# Fitting a nanobody to an HPt domain

How does a binder cover oily side chains on a helical surface without stranding the charged and polar groups beside them? Burying hydrocarbon is favorable, but polar groups stripped of water need new partners. That is the problem at this site on a bacterial HPt domain-containing protein.

Target sequence: MDLTGNNAGGHNVSKVESNVDFDELLERVGGDAEFLQELFDIFLEDSVNLLSEIKENIASGDNEALQRTAHKLKGSISNFVPTGPVFDAAKSLEFMGRENELDAADTGYQQLTEHLTDLHSTIKQYGDNLA

Starting nanobody: QVQLVESGGGSVQAGGSLRLSCAASGTTLSTWTIGWFRQAPGKEREGVAALYASFNYGYYADSVKGRFTVSLDNAKNTVYLQMNSLKPEDTALYYCAATDKVPRSKDVFKVMAYWGQGTQVTVSA

The two are predicted to dock like this:
């Protein structure tokens, strides 16, 4: 990269090459890549909705709802990526909700959004390469 | 030695709700595919809902979509079928079934390996 930060062709997607074990996931679906893609599409949509719900929980100060929604997202993430920064970010928000410690929740939401966006990009890139 | 035991059946008036349970032993369902089936008198058994446990993904027959929800409690190794807005045509003997395979959704009701004994659900008008 030159000192001007010039990137021909636009911005690069954040490059968390994920801890997603695509070969293991493909084995879990019996080698059916189209079905695995269907499951990924469901996860992508569900995680966006849960992330939006977390933002609303924080904005309303509803610590119990934050705990529940972050728990759901953590579980959904763990079906595909059982450890790593996106899982840890969801777990952190769950903890903040459980303990009613919302002072850091906006920062936690931003971190979760960053890591979830990276995971989404990794999953979408995998799907594009199957075509 | 996989065993599935259903419970939670009963009688309810139309519009009511019931939750069926399917407790498993001899295996851990967390990576399995679990189906709920029903058989009304004089009719063929039909699949109504399936859970792909590894992915927490539920697949539903059109006749129950939006009314039935399938879920798993890993700690209890138990699958639930939440049935809301029940109708008289939901009256049937309900079976839990399971397989360690992950079939495509269109085939999920055709490949079950282990079956429970059933629990009766009766919905009165």
């Amino acid at each position: 990269m030159d000192l001007t930060g010039n990137n021909a062709g636009g911005h690069n997607v954040s490059k968390v090459e994920s801890n997603v074990d695509f070969d293991e996931l493909l084995e879990r679906v019996g080698g059916d890549a189209e079905f695995l893609q269907e499951l990924f599409d469901i996860f992508l949509e569900d995680s966006v909705n849960l992330l939006s719900e977390i933002k609303e929980n924080i904005a309303s100060g509803d610590n119990e709802a934050l705990q529940r929604t972050a728990h759901k997202l953590k579980g959904s993430i763990s079906n595909f990526v059982p450890t790593g920064p996106v899982f840890d970010a969801a777990k952190s928000l769950e903890f903040m909700g459980r303990e009613n410690e919302l002072d850091a929740a906006d920062t936690g939401y931003q971190q979760l959004t960053e890591h979830l966006t990276d995971l989404h990009s990794t999953i979408k890139q995998y799907g594009d390469n199957l075509a | 030695q996989v065993q599935l035991v259903e419970s939670g059946g009963g009688s309810v008036q139309a519009g009511g709700s019931l939750r069926l349970s399917c407790a498993a032993s001899g295996t851990t369902l967390s990576t399995w595919t679990i189906g709920w089936f029903r058989q009304a008198p004089g009719k063929e058994r039909e699949g109504v809902a399936a859970l792909y446990a590894s992915f927490n993904y539920g697949y539903y027959a059109d006749s129950v979509k939006g009314r039935f929800t399938v879920s798993l409690d890993n700690a209890k190794n138990t699958v639930y079928l939440q049935m809301n807005s029940l109708k008289p045509e939901d009256t049937a003997l309900y079976y839990c079934a399971a397989t360690d395979k992950v079939p495509r959704s269109k085939d999920v009701f055709k490949v079950m390996a282990y079956w429970g004994q059933g629990t009766q659900v009766t919905v009165s008008a």

Numbering is sequential along each chain, with no antibody scheme. All structures and outcomes come from computational prediction, and none is confirmed by experiment. Each trial modifies the template, the best design so far, beginning with a nanobody that cannot be placed reliably on the target.

## S54→T/V102→M

What do slightly larger side chains in the binding loops CDR2 and CDR3 do? Predicted binding is reduced. Neither design has a dependable pose, so contacts cannot explain why.

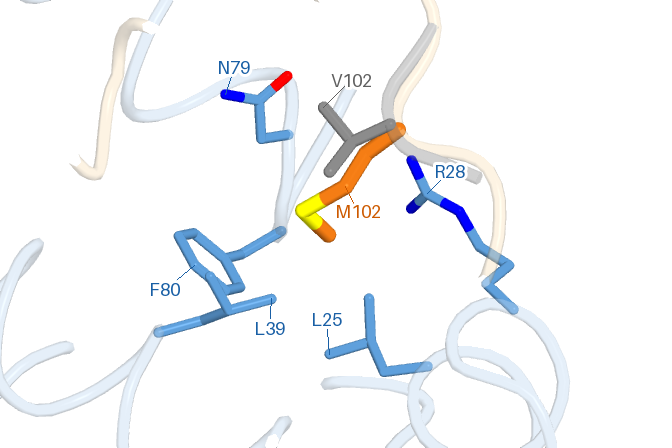
V102→M with the old binder overlaid on the new pose: old side chain gray, new orange, and target L25, R28, L39, N79 and F80 blue. Here and below, any dashes link polar atoms that lie close in one sampled model; the description keeps to bonds found in a majority of the models.

## S30→N/S54→T/V102→M

What if an asparagine in CDR1 joins that pair? The variant is inferior by the score. Its placement remains uncertain, and the starting design stays the template.

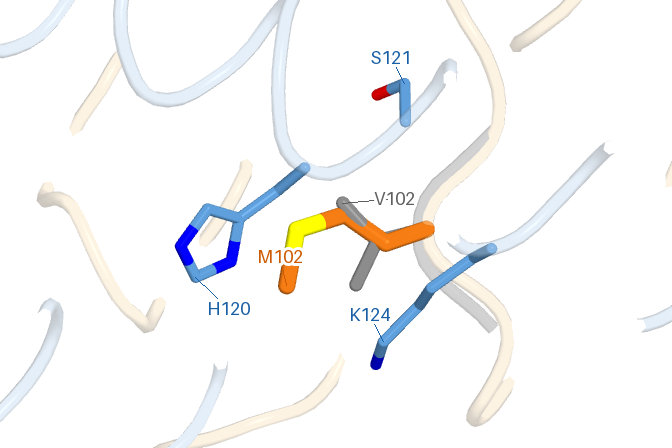
V102→M with target H120, S121 and K124, the old binder overlaid on the new pose.

## P103→I

How does isoleucine compare with proline in CDR3? The substitution is predicted to be advantageous and enters the template. A credible pose emerges, though I103 only grazes target F35. Removing proline's backbone constraint may let the loop position its other residues better.

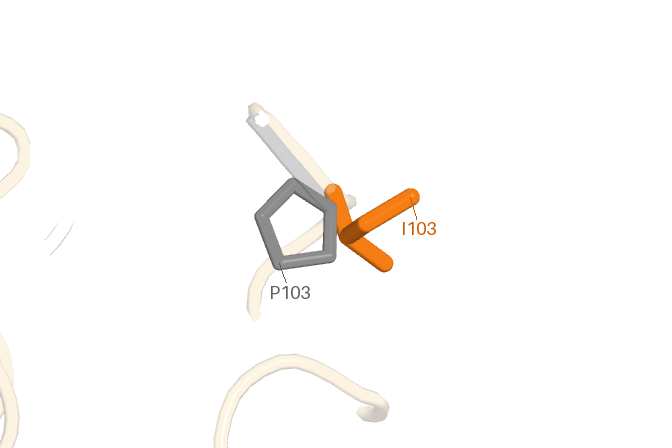
P103→I, with no target residue near enough to draw.

## S54→T/V102→M

How does the first pair fare on this template? The predicted effect is strongly negative. In the template, S54 makes a backbone hydrogen bond with target R28, and V102 rests against target R28, V29 and F35. The variant has no reliable pose, and neither substitution can be singled out.

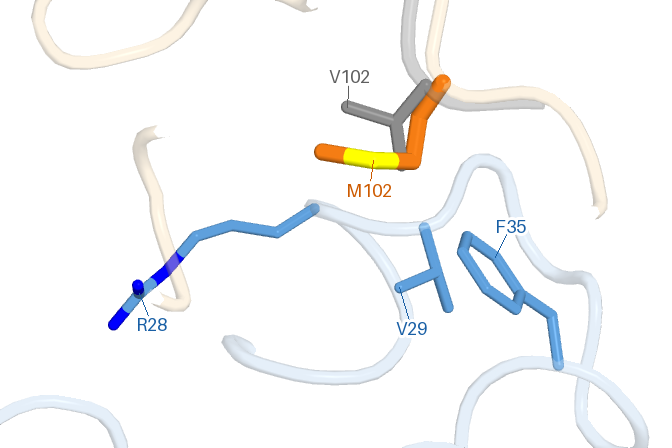
V102→M with target R28, V29 and F35.

## F55→L/V102→Y

What if CDR2 gives up an aromatic ring and CDR3 gains one? Predicted binding is greatly reduced. The template's F55 nestles among target R28, V29, L39 and F80 and makes a backbone hydrogen bond with target N79. V102 shares part of that patch, so reshaping both may explain why the pose becomes uncertain.

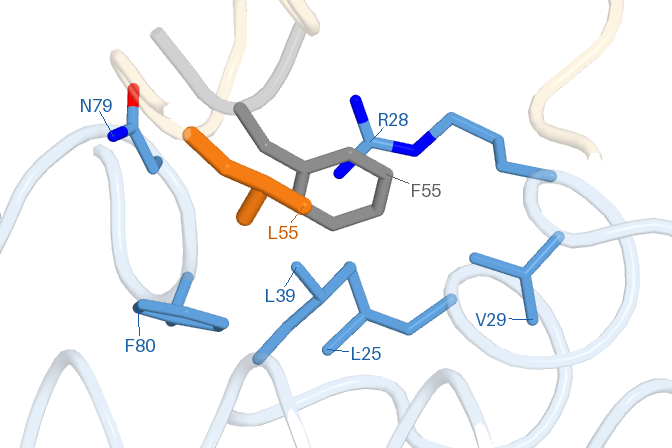
F55→L with target L25, R28, V29, L39, N79 and F80.

## F55→M/R104→I

Can two aliphatic side chains replace a ring and a charge? The pair is predicted to be severely damaging. In the template, CDR3's R104 forms salt bridges with target D32 and E34 and leans on target F35. Its charge and the F55 ring disappear together, leaving no trustworthy placement.

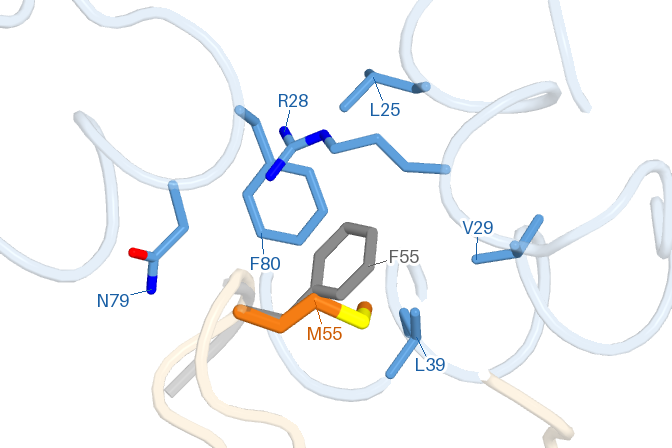
F55→M overlaid on the template's pose, with target L25, R28, V29, L39, N79 and F80.

## S54→T

What does one extra methyl group do alone? Predicted binding is reduced. T54 presses against target R28 in place of the backbone hydrogen bond, and binder V102 loses contact with that arginine. The branched side chain may disturb the local fit.

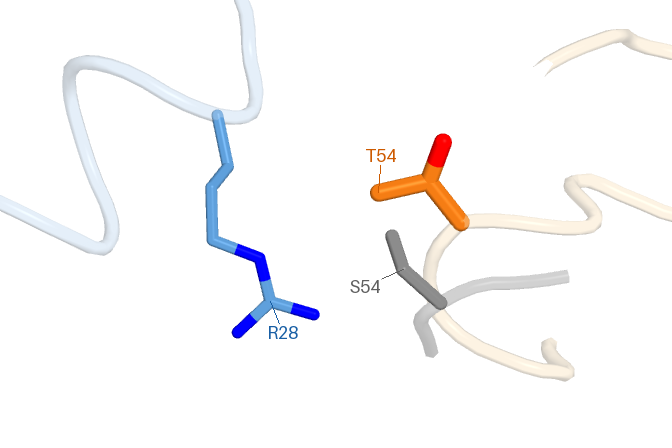
S54→T with target R28.

## S54→D/N56→W/S105→G

How do aspartate and tryptophan in CDR2 combine with glycine in CDR3? The predicted effect is negative. D54 gains a salt bridge to target R28 and a backbone hydrogen bond with target N79. Where N56 only brushes N79, W56 covers target K72, G75 and S76.

However, binder F55 loses its bond to N79, V102 leaves R28, and G105 gives up serine's faint contacts with target F35 and E38. The new interactions apparently fail to repay these losses.

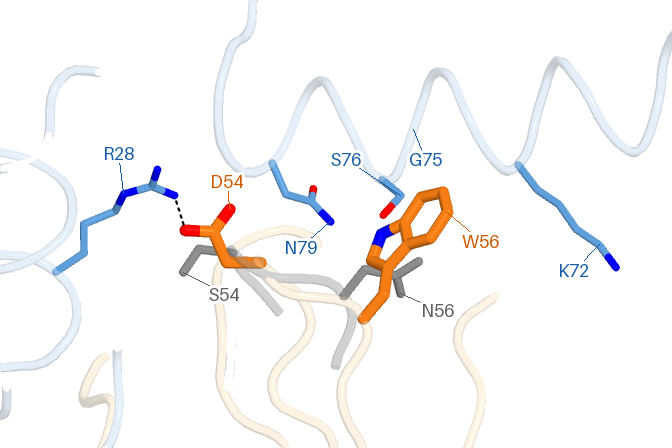
N56→W and S54→D with target R28, K72, G75, S76 and N79.

## Y52→L/S105→I

What if two hydroxyl-bearing residues become aliphatic? This design is inferior by the score. L52 keeps tyrosine's contact with target F35, and I105 settles against target F35 and L39. Meanwhile binder Y57 loses target L39 and V102 loses target R28, suggesting that the added packing displaces existing contacts.

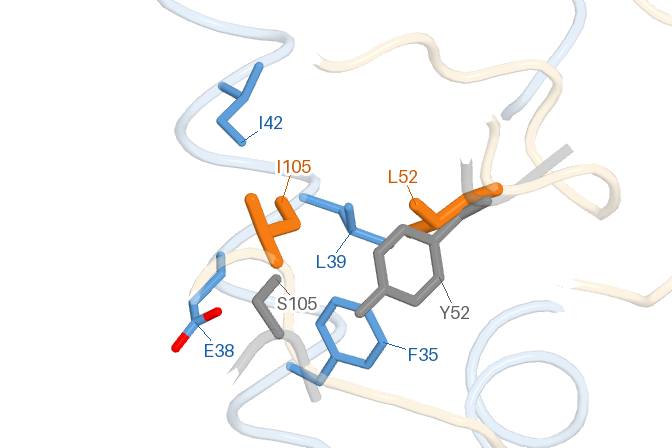
S105→I and Y52→L with target F35, E38, L39 and I42.

## V102→M

How does this methionine behave alone? It is predicted to be damaging. M102 retains target V29 and F35 but loses R28, which suggests that contact with the arginine matters here.

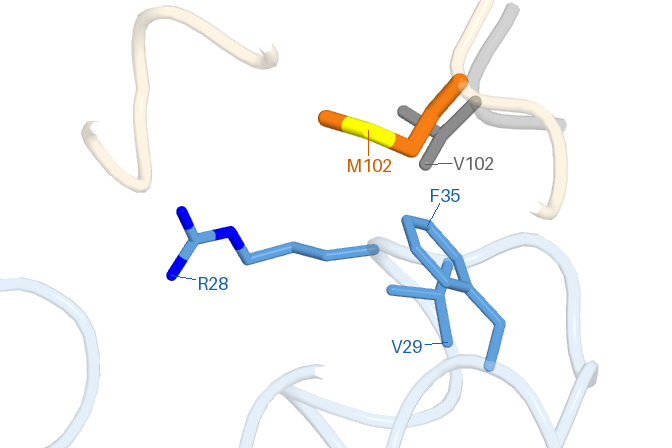
V102→M with target R28, V29 and F35.

## Y52→S/F55→Y/R104→K

What follows from one truncation and two conservative swaps? Predicted binding is sharply reduced, and no dependable pose remains. Serine removes a ring from target F35, tyrosine brings a hydroxyl to a largely nonpolar patch, and lysine reshapes the charge facing target D32 and E34. Any could contribute.

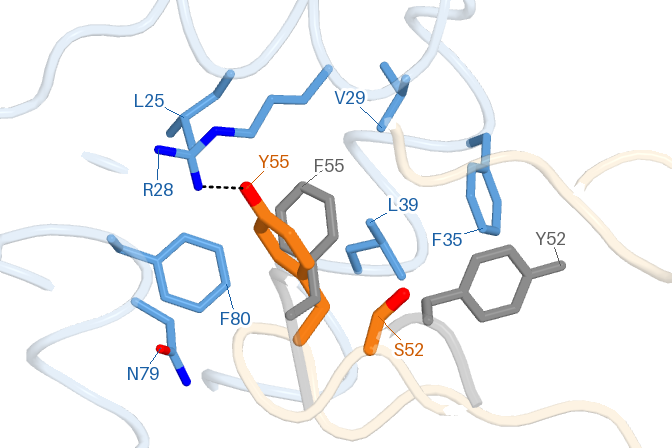
F55→Y and Y52→S with target L25, R28, V29, F35, L39, N79 and F80.

## Y57→M/V102→W/R104→N

What happens when position 102 grows while 57 and 104 shrink? The variant is far superior by the score and becomes the template. In a shifted pose, W102 spans target L25, R28, V29, L39 and N79, and its backbone hydrogen-bonds to that of R28. M57 and N104 keep target F35, but the former sheds target L39 and I42, and the latter both salt bridges.

Binder T31 in CDR1 now hydrogen-bonds to R28, S54 transfers its backbone bond from R28 to N79, and F55 leaves R28 and V29. The broad indole ring plausibly anchors this arrangement, though three simultaneous substitutions prevent assigning credit.

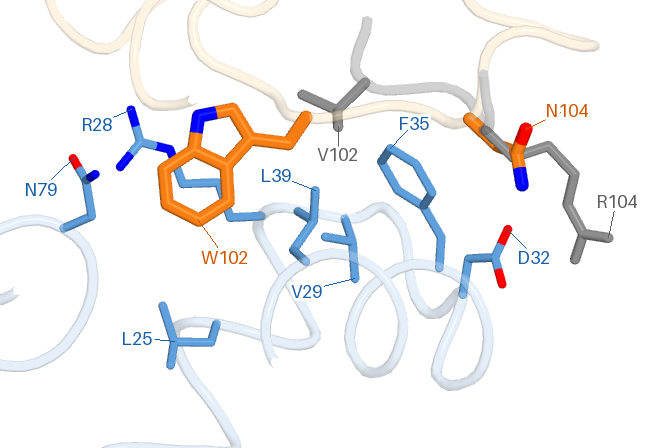
V102→W and R104→N with target L25, R28, V29, D32, F35, L39 and N79.

## W102→M

Can a flexible chain stand in for the indole? The substitution is predicted to be highly damaging. M102 contacts only target F35, and as the pose shifts, T31 loses its bonds to target R28 and S54 loses one to target N79. Binder M57 gains target L39 and I42, and S105 bonds to target E38, without compensating. This single substitution isolates tryptophan's importance in the template.

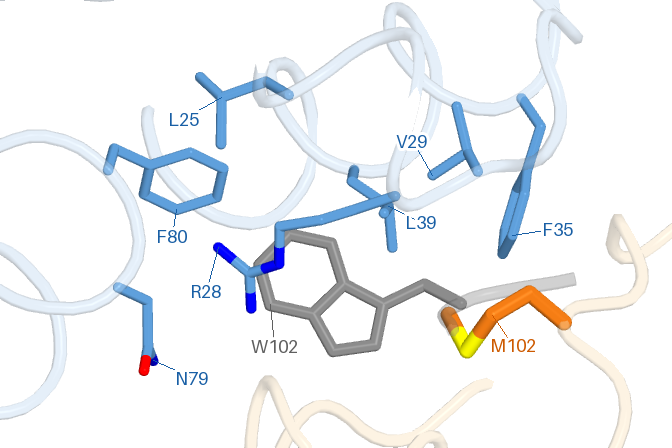
W102→M with target L25, R28, V29, F35, L39, N79 and F80.

## S54→Y/F55→V

What if aromatic bulk moves one position along CDR2? The predicted effect is negative. Y54 lies against target L39 and N79, keeping the backbone bond to N79 but losing serine's other hydrogen bond. V55 retains target L39 and F80 and adds I42. Despite further gains, including a bond from N104 to target D32, binder T31 and K101 both release target R28, which may be the greater cost.

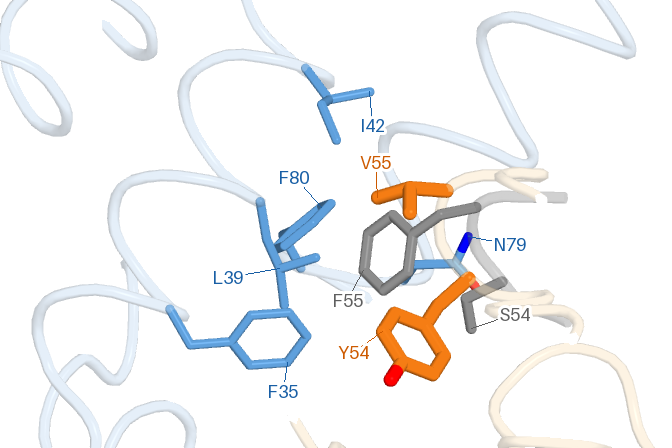
F55→V and S54→Y with target F35, L39, I42, N79 and F80.

## Y52→L/D100→E

How does leucine at 52 pair with a longer acid in CDR3? Predicted binding is improved, and both substitutions join the template. L52 still meets target F35, and E100 preserves the backbone hydrogen bond with target R28. Binder F55 gains target N79 while I103 loses target V29. These small differences do not clearly explain the gain.

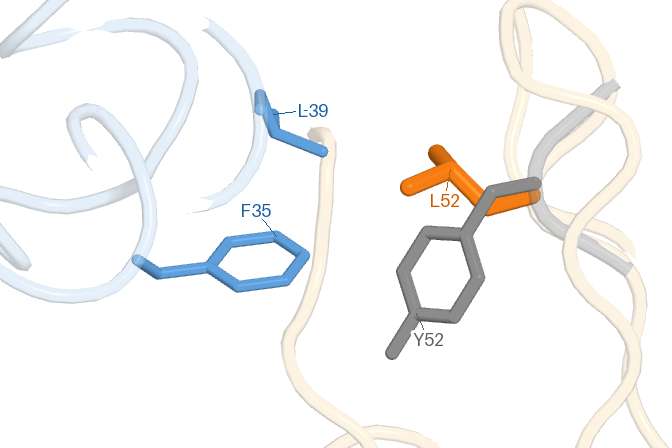
Y52→L with target F35 and L39.

## L52→I/F55→R/Y59→F

What does a positive charge between two subtle CDR2 substitutions do? The result is far inferior by the score, with no reliable pose. In the template, L52 contacts target F35, Y59 skims it, and F55 sits against target L39, N79 and F80. Burying arginine there is probably costly, although its effect is not isolated.

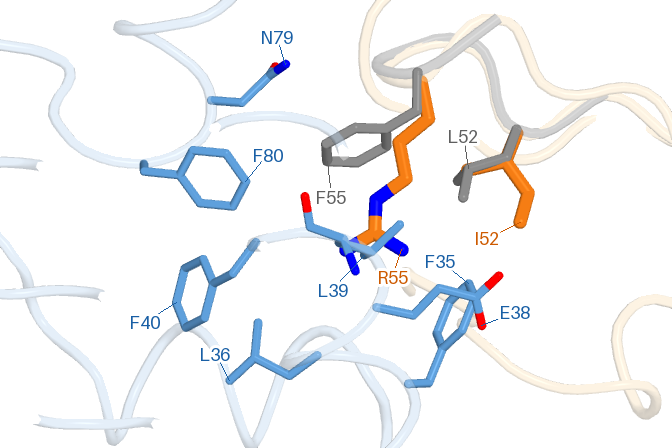
F55→R and L52→I overlaid on the template's pose, with target F35, L36, E38, L39, F40, N79 and F80.

## F55→Y/I103→T

What if CDR2 and CDR3 each acquire a hydroxyl? Predicted binding is greatly reduced. Y55 keeps target L39 and F80 and trades N79 for I42, while T103, like isoleucine, hardly reaches target F35. The contacts do not account for so large a drop, though a buried hydroxyl or altered loop shape might.

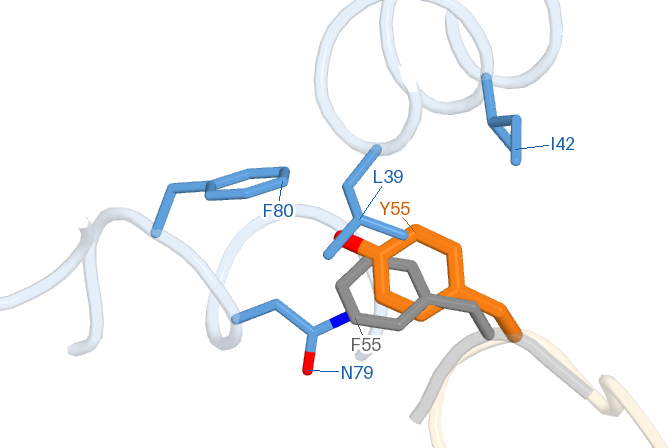
F55→Y with target L39, I42, N79 and F80.

## What this target wants

The best design carries Y52→L/Y57→M/D100→E/V102→W/P103→I/R104→N. It is far superior to the start by the score, with a confidently predicted interface.

Final nanobody: QVQLVESGGGSVQAGGSLRLSCAASGTTLSTWTIGWFRQAPGKEREGVAALLASFNMGYYADSVKGRFTVSLDNAKNTVYLQMNSLKPEDTALYYCAATEKWINSKDVFKVMAYWGQGTQVTVSA

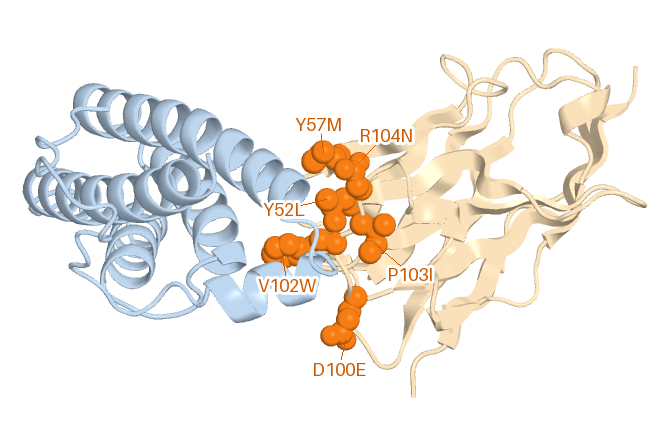
The final complex, with the target pale blue, the binder pale orange and side chains differing from the start as orange spheres.

The predictions favor a broad aromatic anchor at binder position 102, where tryptophan spans target L25, R28, V29, L39 and N79. Nonpolar side chains extend the patch: F55 against target L39, N79 and F80, L52 against target F35, and M57 against target I42.

Polar groups receive partners too. Binder T31, E100 and W102 hydrogen-bond with target R28 while K101 rests against it, and the small S54 bonds to target N79. Salt bridges from position 104 appear dispensable in this pose, where asparagine simply contacts target F35.

The predictions argue against methionine at 102, proline at 103 and added contacts that come at the expense of target R28. Every replacement of S54 or F55 also occurs in an inferior design, although F55 is never changed alone, so serine and phenylalanine remain the favored choices there.